# Fitting a Nanobody to the Loop Face of Ubiquitin-like Protein 5

The surface covered here is a patch of ubiquitin-like protein 5, a small eukaryotic protein with a ubiquitin-like fold. Most of the patch is loop, with a few strand and helix residues at its edges. It offers a binder several kinds of chemistry at once: an exposed tryptophan, a lysine, acidic side chains, a histidine, and stretches of open backbone. The binder is a nanobody, a single antibody domain that reaches its target mainly through three loops, CDR1, CDR2 and CDR3. Every structure and binding effect described below was computed, not measured, and however plausible, remains a prediction.

Target, ubiquitin-like protein 5: MRTSNAEAAFTLWPLFQNLNTRGACCCDLPQVTMLEITCNDRLGKKVRVKCNPSDTIGDLKKLIAAQTGTKWDKIVLKKWYTIFKDHVTLEDYEIHDGQNLELYYQ

Starting nanobody, the first reference: EVQLVESGGGLVQTGDSLRLSCAASGSYDSRNIMAWFRQAPGKQRELVARVTGRGRTNYADFAKVRFTISRDTAKQTVYLQMSSLRPEDTAVYYCAVDGNYGDYWGQGTQVTVSS

The two are predicted to dock like this:
Amino acid sequence: MRTSNAEAAFTLWPLFQNLNTRGACCCDLPQVTMLEITCNDRLGKKVRVKCNPSDTIGDLKKLIAAQTGTKWDKIVLKKWYTIFKDHVTLEDYEIHDGQNLELYYQ
Amino acid sequence: EVQLVESGGGLVQTGDSLRLSCAASGSYDSRNIMAWFRQAPGKQRELVARVTGRGRTNYADFAKVRFTISRDTAKQTVYLQMSSLRPEDTAVYYCAVDGNYGDYWGQGTQVTVSS
């Protein structure tokens, strides 16, 4: 484990993430980088979604459903022969910021 | 923003091998997925193979045995090694990259396999 800044008073960073060190030293904390994913349907419409690498494909489908007014369980996400499974995280699939996914409705 | 240039196509005979190359330039990100597609006359474009930034590969069923995709990150180049070529492999072969807010495509290279 490594701290990226001068948090001298409470060096056990992972154990205290939910309490006091956040208020005083949060300006220099490591940032969780959000992803912006573009999902393209067969009609050429684009759905852009901001999400975290730790979100699952199921979480992403729910965000898309909210934006499109569709049911999340009717959504299939694919990219070049890979059909993404709901319980797997974006980072496990190597989905990076700005990546384009294929959006299908079933 | 990303430019892709394919090379290595040509006229060959059944059973021959060819190696296609695709050089990427511009705002290329080596973490993006790269792929080869092909389109035969009168047919829809189809995936041949893809490779992720970490080197994981996937192949279409027709390509699993005879074709190998690879990439050289230092040269920003992806390759398709084609072996035991058949007349049905005749097509324009396109390189593609999964880029920001859209896919990028090359102009294609013609592969023609004569009997």
């Amino acid at each position: 484990m490594r701290t990226s800044n001068a948090e001298a008073a409470f060096t056990l960073w992972p154990l205290f993430q939910n309490l006091n060190t956040r208020g005083a030293c949060c300006c220099d904390l490591p940032q969780v980088t959000m992803l912006e994913i573009t999902c393209n349907d067969r009609l050429g419409k684009k759905v852009r979604v901001k999400c975290n690498p730790s979100d699952t494909i199921g979480d992403l489908k729910k965000l898309i459903a909210a934006q499109t007014g569709t049911k999340w369980d009717k959504i299939v996400l694919k990219k070049w022969y890979t059909i993404f499974k709901d319980h797997v995280t974006l980072e496990d699939y190597e989905i990076h910021d700005g990546q384009n996914l294929e959006l299908y409705y079933q | 923003e990303v430019q892709l240039v394919e090379s290595g196509g040509g006229l060959v005979q059944t059973g021959d091998s060819l190696r296609l190359s695709c050089a990427a330039s511009g705002s290329y990100d080596s973490r993006n997925i790269m792929a080869w597609f092909r389109q035969a006359p009168g047919k829809q474009r189809e995936l041949v193979a893809r490779v992720t930034g970490r080197g994981r590969t996937n192949y279409a069923d027709f390509a699993k045995v005879r074709f190998t995709i690879s990439r050289d990150t230092a040269k920003q180049t992806v390759y398709l090694q084609m072996s035991s070529l058949r007349p049905e492999d005749t097509a324009v072969y396109y390189c593609a990259v999964d880029g920001n807010y859209g896919d990028y495509w090359g102009q294609g290279t013609q592969v023609t396999v004569s009997s």

Numbering runs sequentially along each chain, so it differs from standard antibody schemes. In the starting model, the binder's Ile33, Ala35, Phe37 and Ala96 gathered around the target's Trp80. Its CDR2 faced the target's Glu94, while Asp98 and Asp103 in CDR3 both formed salt bridges with the target's Lys79. Each mutant below changed one residue of the current reference.

## The rim of the patch and the target's Lys79

The R50K mutant replaced Arg50, in the binder's CDR2, with lysine. The status of this swap was improved predicted affinity over the reference, so R50K was carried forward. Arg50 had hydrogen-bonded to the target's Thr82. Lys50 kept that bond, added side-chain hydrogen bonds to the backbone of the target's Lys79 and Trp80, and lay against Trp80 as well. The extra polar contacts probably account for the gain.

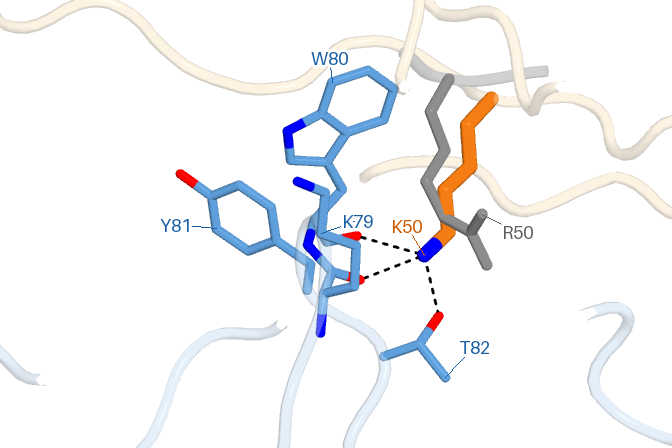
Close-up of R50K near the target's Lys79, Trp80, Tyr81 and Thr82, with the old side chain in gray, the new one in orange and the target's residues in blue. Each close-up shows one of several predicted models, with close polar atoms joined by dashes; the discussion ignores those that don't recur across predictions.

The D103M mutant put methionine in place of Asp103, near the end of CDR3. The binding call was a large predicted loss, and the reference stayed as it was. Asp103 had formed a salt bridge with the target's Lys79. The model could not place Met103 reliably, but methionine carries no charge, so the likeliest cause is the loss of that ionic partner.

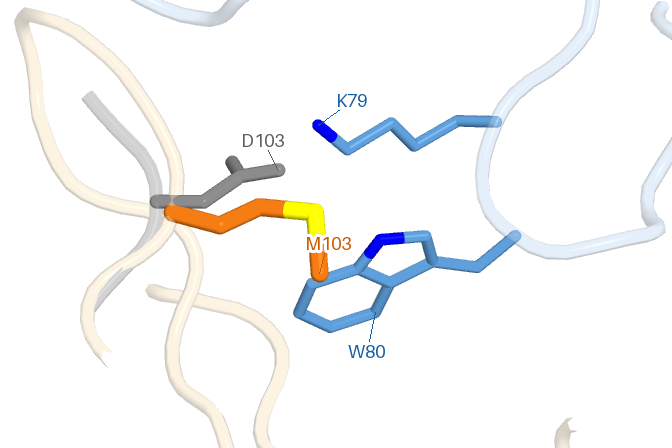
Close-up of D103M, laid onto the earlier design's pose, with the target's Lys79 and Trp80.

The R31K mutant exchanged Arg31, in CDR1, for lysine. For R31K against the target, the modelled effect was close to none, and the reference was kept. Arg31 had only grazed the target's His96, and Lys31 did the same. Both side chains are long and positively charged, which fits with so little having changed.

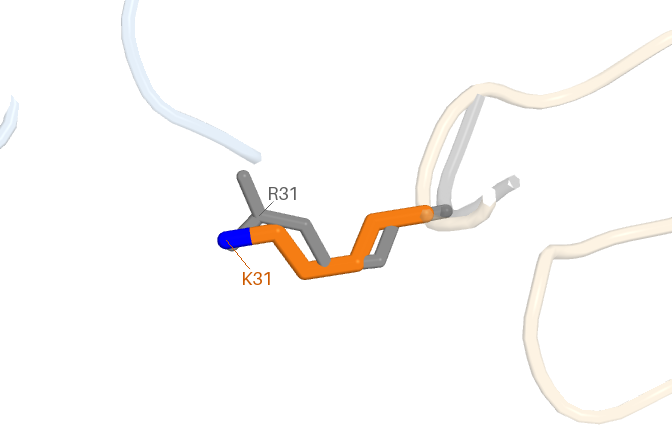
Close-up of R31K, where no target residue lies close enough to be drawn.

The D98E mutant lengthened Asp98, in CDR3, to glutamate. With D98E present, the binder's hold on the target was expected to loosen, and the swap was dropped. Asp98 had been a hub: it formed a salt bridge with the target's Lys79, hydrogen-bonded to Gln99, and rested against both of them and Trp80. Glutamate keeps the charge but is longer, and the model found no dependable position for it. The extra length may not have suited so crowded a spot.

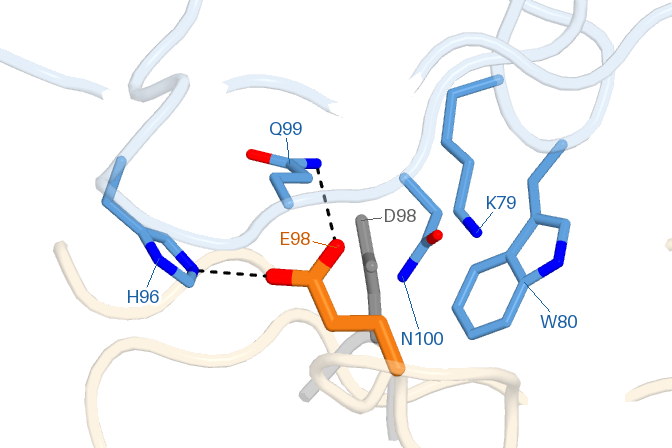
Close-up of D98E with the target's Lys79, Trp80, His96, Gln99 and Asn100.

## CDR2 opposite the target's Glu94 and Trp80

The R56N mutant changed Arg56, in CDR2, to asparagine. The entry for R56N read as neutral for predicted binding, and the reference did not change. Arg56 had formed a salt bridge with the target's Glu94, whereas the shorter, uncharged Asn56 only brushed against it. Losing a salt bridge at so little cost suggests that this one contributed little, perhaps because the binder's Thr52 and Arg54 also contacted Glu94.

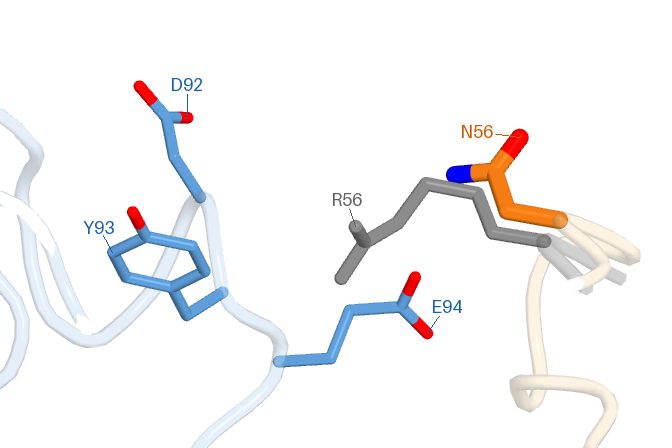
Close-up of R56N with the target's Asp92, Tyr93 and Glu94.

The K50L mutant returned to position 50 and turned the reference's Lys50 into leucine. Its status was diminished predicted affinity, so Lys50 stayed. The lysine's hydrogen bonds to Thr82 and to the backbone of Lys79 and Trp80 on the target all disappeared, leaving Leu50 with a slight touch on Trp80. Leucine's side chain cannot hydrogen-bond, which probably explains the loss.

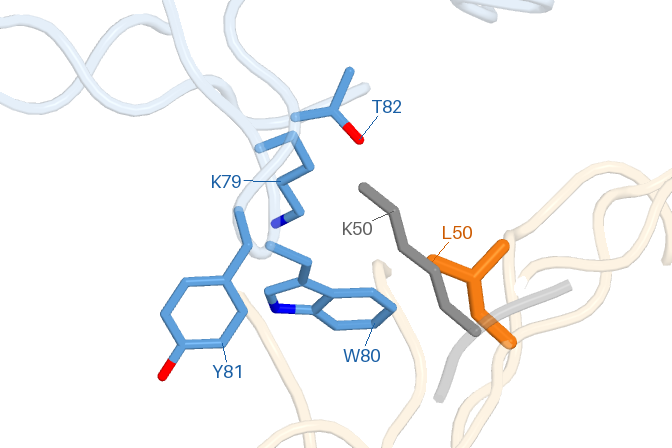
Close-up of K50L with the target's Lys79, Trp80, Tyr81 and Thr82.

## The CDR3 loop over the target's Lys79 and Asn100

The D98Y mutant placed tyrosine at position 98 in CDR3. The binding call was a predicted loss, and a large one, so Asp98 was retained. The aspartate's salt bridge with the target's Lys79 and its hydrogen bond to Gln99 were again at stake, and the model gave no trustworthy placement for Tyr98. Tyrosine is much bulkier than aspartate and lacks its negative charge, and either difference could have contributed.

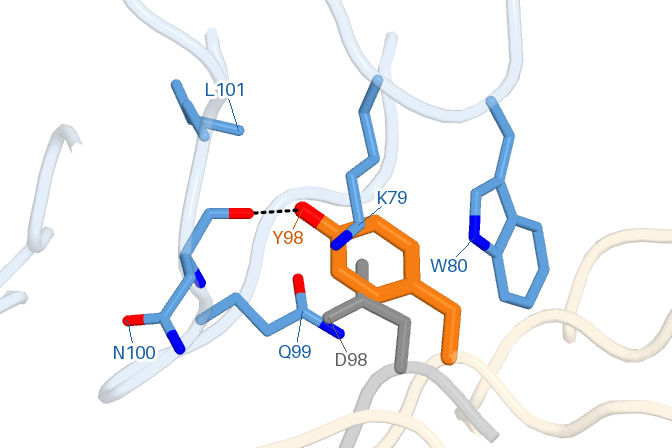
Close-up of D98Y with the target's Lys79, Trp80, Gln99, Asn100 and Leu101.

The G99T mutant gave the neighboring CDR3 residue, Gly99, a threonine side chain. Against the target, G99T was modelled as strongly unfavorable, and the reference stood. Gly99 had made only light contact with the target's His96, Gly98 and Asn100. No reliable pose emerged for Thr99, so the contacts leave the cause open; a likely one is that the loop sat too close to the target for added bulk.

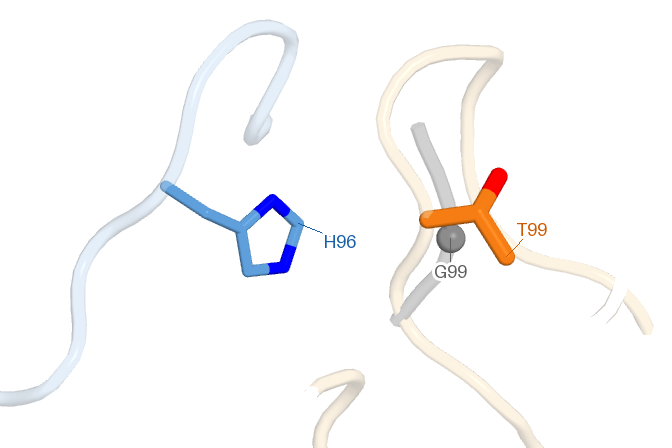
Close-up of G99T, laid onto the earlier design's pose, with the target's His96.

The G102W mutant exchanged Gly102, further along CDR3, for tryptophan. With G102W in place, the binder's hold was predicted to loosen greatly, and the swap was not kept. Gly102 had lightly touched the target's Gly98 and Asn100. Tryptophan is the largest side chain of all, and the model could not settle it here. Crowding is the simplest inference.

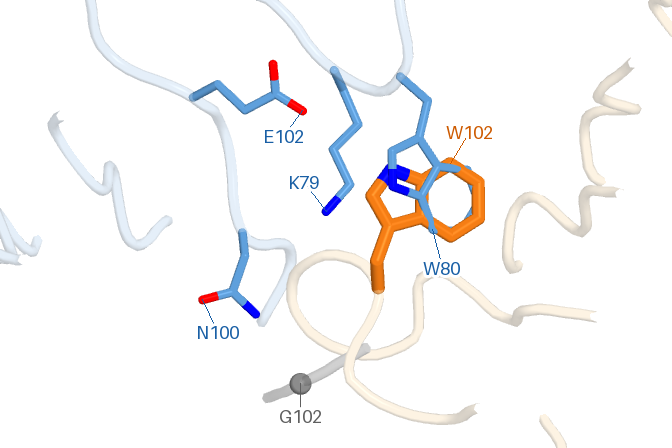
Close-up of G102W, laid onto the earlier design's pose, with the target's Lys79, Trp80, Asn100 and Glu102.

## From the CDR2 turn to the pocket around the target's Trp80

The G53R mutant replaced Gly53, in CDR2, with arginine. The entry for G53R was unfavorable for predicted binding, and the reference remained. The backbone of Gly53 had hydrogen-bonded to the target's Glu94. With arginine there, that bond was gone and only a faint contact with Glu94 was left. Arginine's positive charge might have been expected to suit an acidic neighbor, but it apparently did not make up for the lost backbone bond.

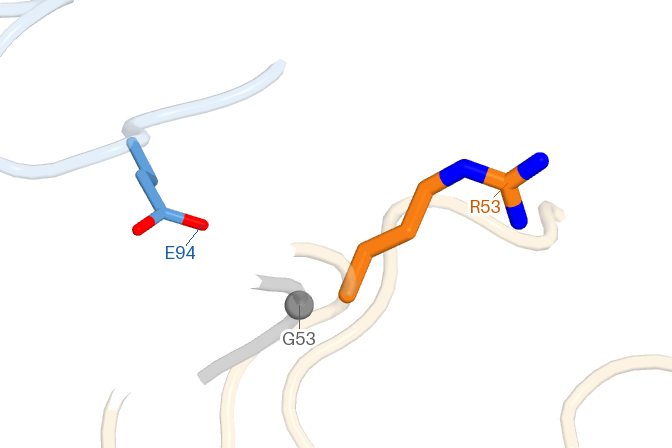
Close-up of G53R with the target's Glu94.

The A35P mutant turned Ala35, at the inner end of CDR1, into proline. The status of A35P was diminished predicted affinity, so alanine was kept. Ala35 had rested against the target's Trp80, while Pro35 received no pose the model could stand behind. The contacts cannot settle the reason, but proline is larger and stiffens the backbone, which may have disturbed this snug position.

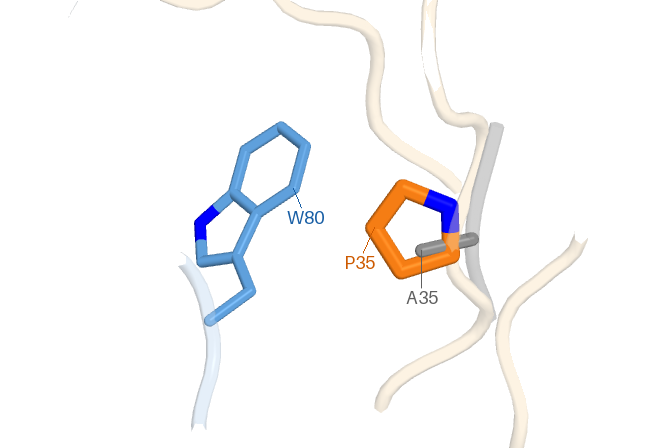
Close-up of A35P with the target's Trp80.

The I33L mutant swapped Ile33, also in CDR1, for leucine. The binding call was a large predicted gain, and I33L joined the reference. Both side chains lay against the target's Trp80, so the direct contact hardly changed. The differences appeared in CDR3, where the binder's Asp98 gained a hydrogen bond to the target's Asn100 and the backbone of Gly99 gained another. These new bonds may explain the gain, though the contacts do not show how leucine brought them about.

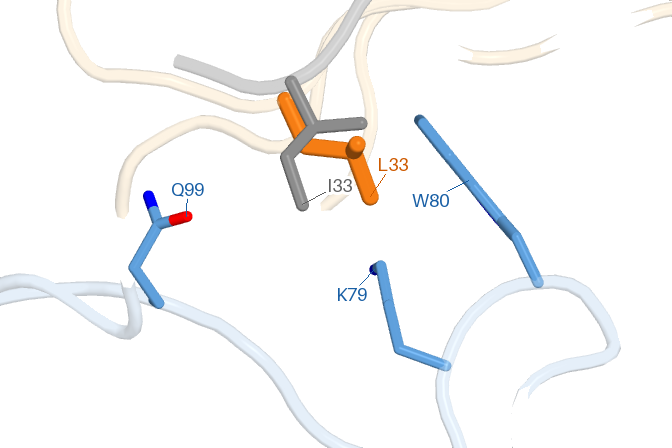
Close-up of I33L with the target's Lys79, Trp80 and Gln99.

## The edge around the target's His96, Gly98 and Gln99

The N100L mutant changed the binder's own Asn100, in CDR3, to leucine. For N100L against the target, the predicted effect was negligible, and the reference was left alone. The asparagine had lightly touched the target's Asp97 and Gly98, while Leu100 settled more closely against Gly98. The closer contact seems to have brought no clear benefit.

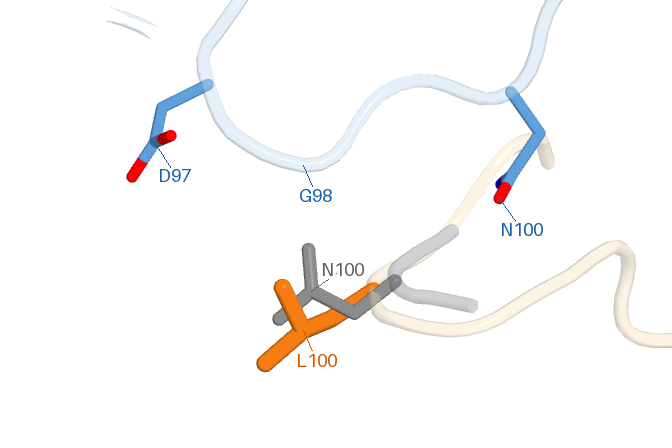
Close-up of N100L with the target's Asp97, Gly98 and Asn100.

The N32T mutant exchanged Asn32, in CDR1, for threonine. With N32T present, the binder's hold was predicted to loosen greatly, and Asn32 stayed. Asn32 had hydrogen-bonded to the target's Gln99. Thr32 gave up that bond and leaned on the target's His96 instead, while the binder's Asp98 moved against Gln99. Threonine is small, so its new contact may have been too slight to repay the loss.

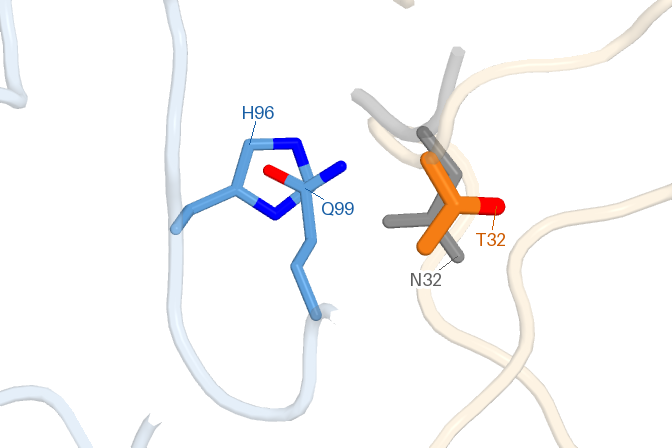
Close-up of N32T with the target's His96 and Gln99.

The G53S mutant revisited position 53 in CDR2, this time with serine. The entry for G53S was strongly unfavorable for predicted binding, and glycine was retained. As with arginine, the backbone hydrogen bond to the target's Glu94 vanished, leaving slight touches on Glu94 and His96. Because serine is small, bulk alone is a poor explanation; any side chain here may disturb the backbone's approach.

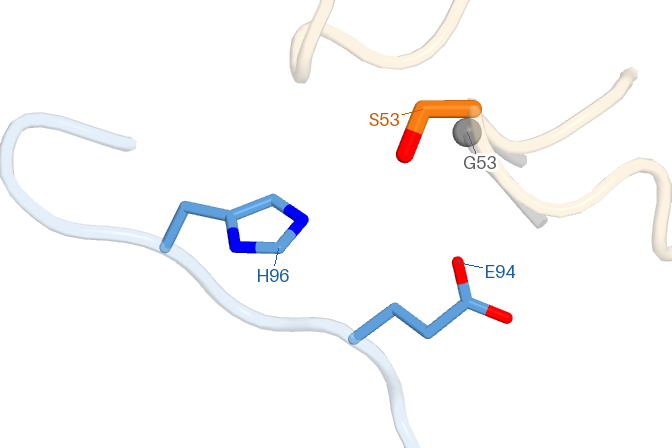
Close-up of G53S with the target's Glu94 and His96.

The D103F mutant put phenylalanine at position 103 in CDR3. Its status was greatly diminished predicted affinity, and Asp103 was kept. The aspartate had paired with the target's Lys79 and rested against Trp80, but the model found no convincing place for Phe103. An aromatic ring might have seemed a match for Trp80, yet it cannot replace the negative charge facing Lys79.

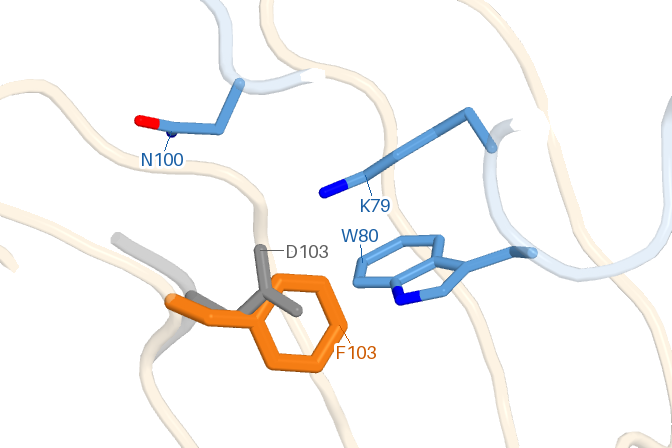
Close-up of D103F, laid onto the earlier design's pose, with the target's Lys79, Trp80 and Asn100.

The N32Y mutant set tyrosine at position 32 in CDR1. The binding call was a predicted gain, and N32Y was carried forward. The hydrogen bond from Asn32 to the target's Gln99 was lost, as was Arg31's contact with His96. In return, Tyr32 lay against His96, the backbone of the binder's Asp98 hydrogen-bonded to His96, and Asp98 moved against Gln99. Tyrosine's broad aromatic ring probably covered His96 better than threonine could.

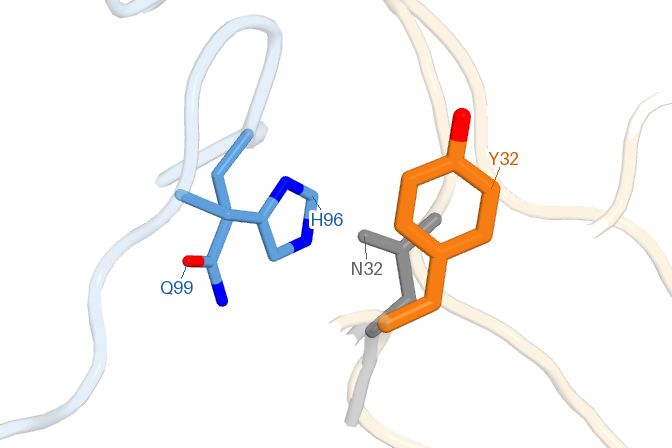
Close-up of N32Y with the target's His96 and Gln99.

## The overall best design

The overall best design carried R50K, I33L and N32Y, and its predicted affinity was far better than that of the starting nanobody.

Best design: EVQLVESGGGLVQTGDSLRLSCAASGSYDSRYLMAWFRQAPGKQRELVAKVTGRGRTNYADFAKVRFTISRDTAKQTVYLQMSSLRPEDTAVYYCAVDGNYGDYWGQGTQVTVSS

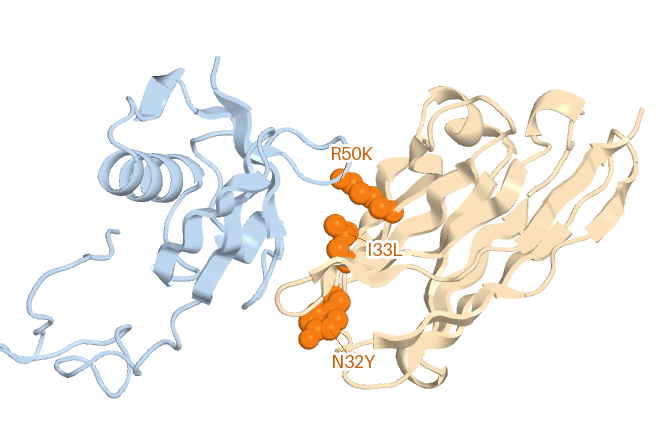
The whole complex, with the target in pale blue, the binder in pale orange, and the side chains that differ from the starting nanobody as orange spheres.

## What this target wants from a binder

Around the target's Lys79, the predictions favored aspartate at binder positions 98 and 103. Uncharged replacements did badly at both, and even glutamate fell short at 98, so length appeared to matter there as well as charge. Position 50 favored lysine, which could hydrogen-bond to the target's backbone; leucine could not.

Against Trp80, the predictions favored compact, nonpolar side chains: leucine over isoleucine at 33, and alanine over proline at 35. Beside His96, position 32 favored a large aromatic residue, while small threonine fared poorly.

Glycine was favored at 53, 99 and 102, and every side chain tried there lowered predicted binding. Positions 31, 56 and 100 tolerated the single swap tested at each, so they look like freer ground, though one swap is thin evidence. For this target, the predictions favor keeping the acidic pair and the glycines, filling the space around Trp80 without crowding it, and avoiding bulk where the loops run close to the surface.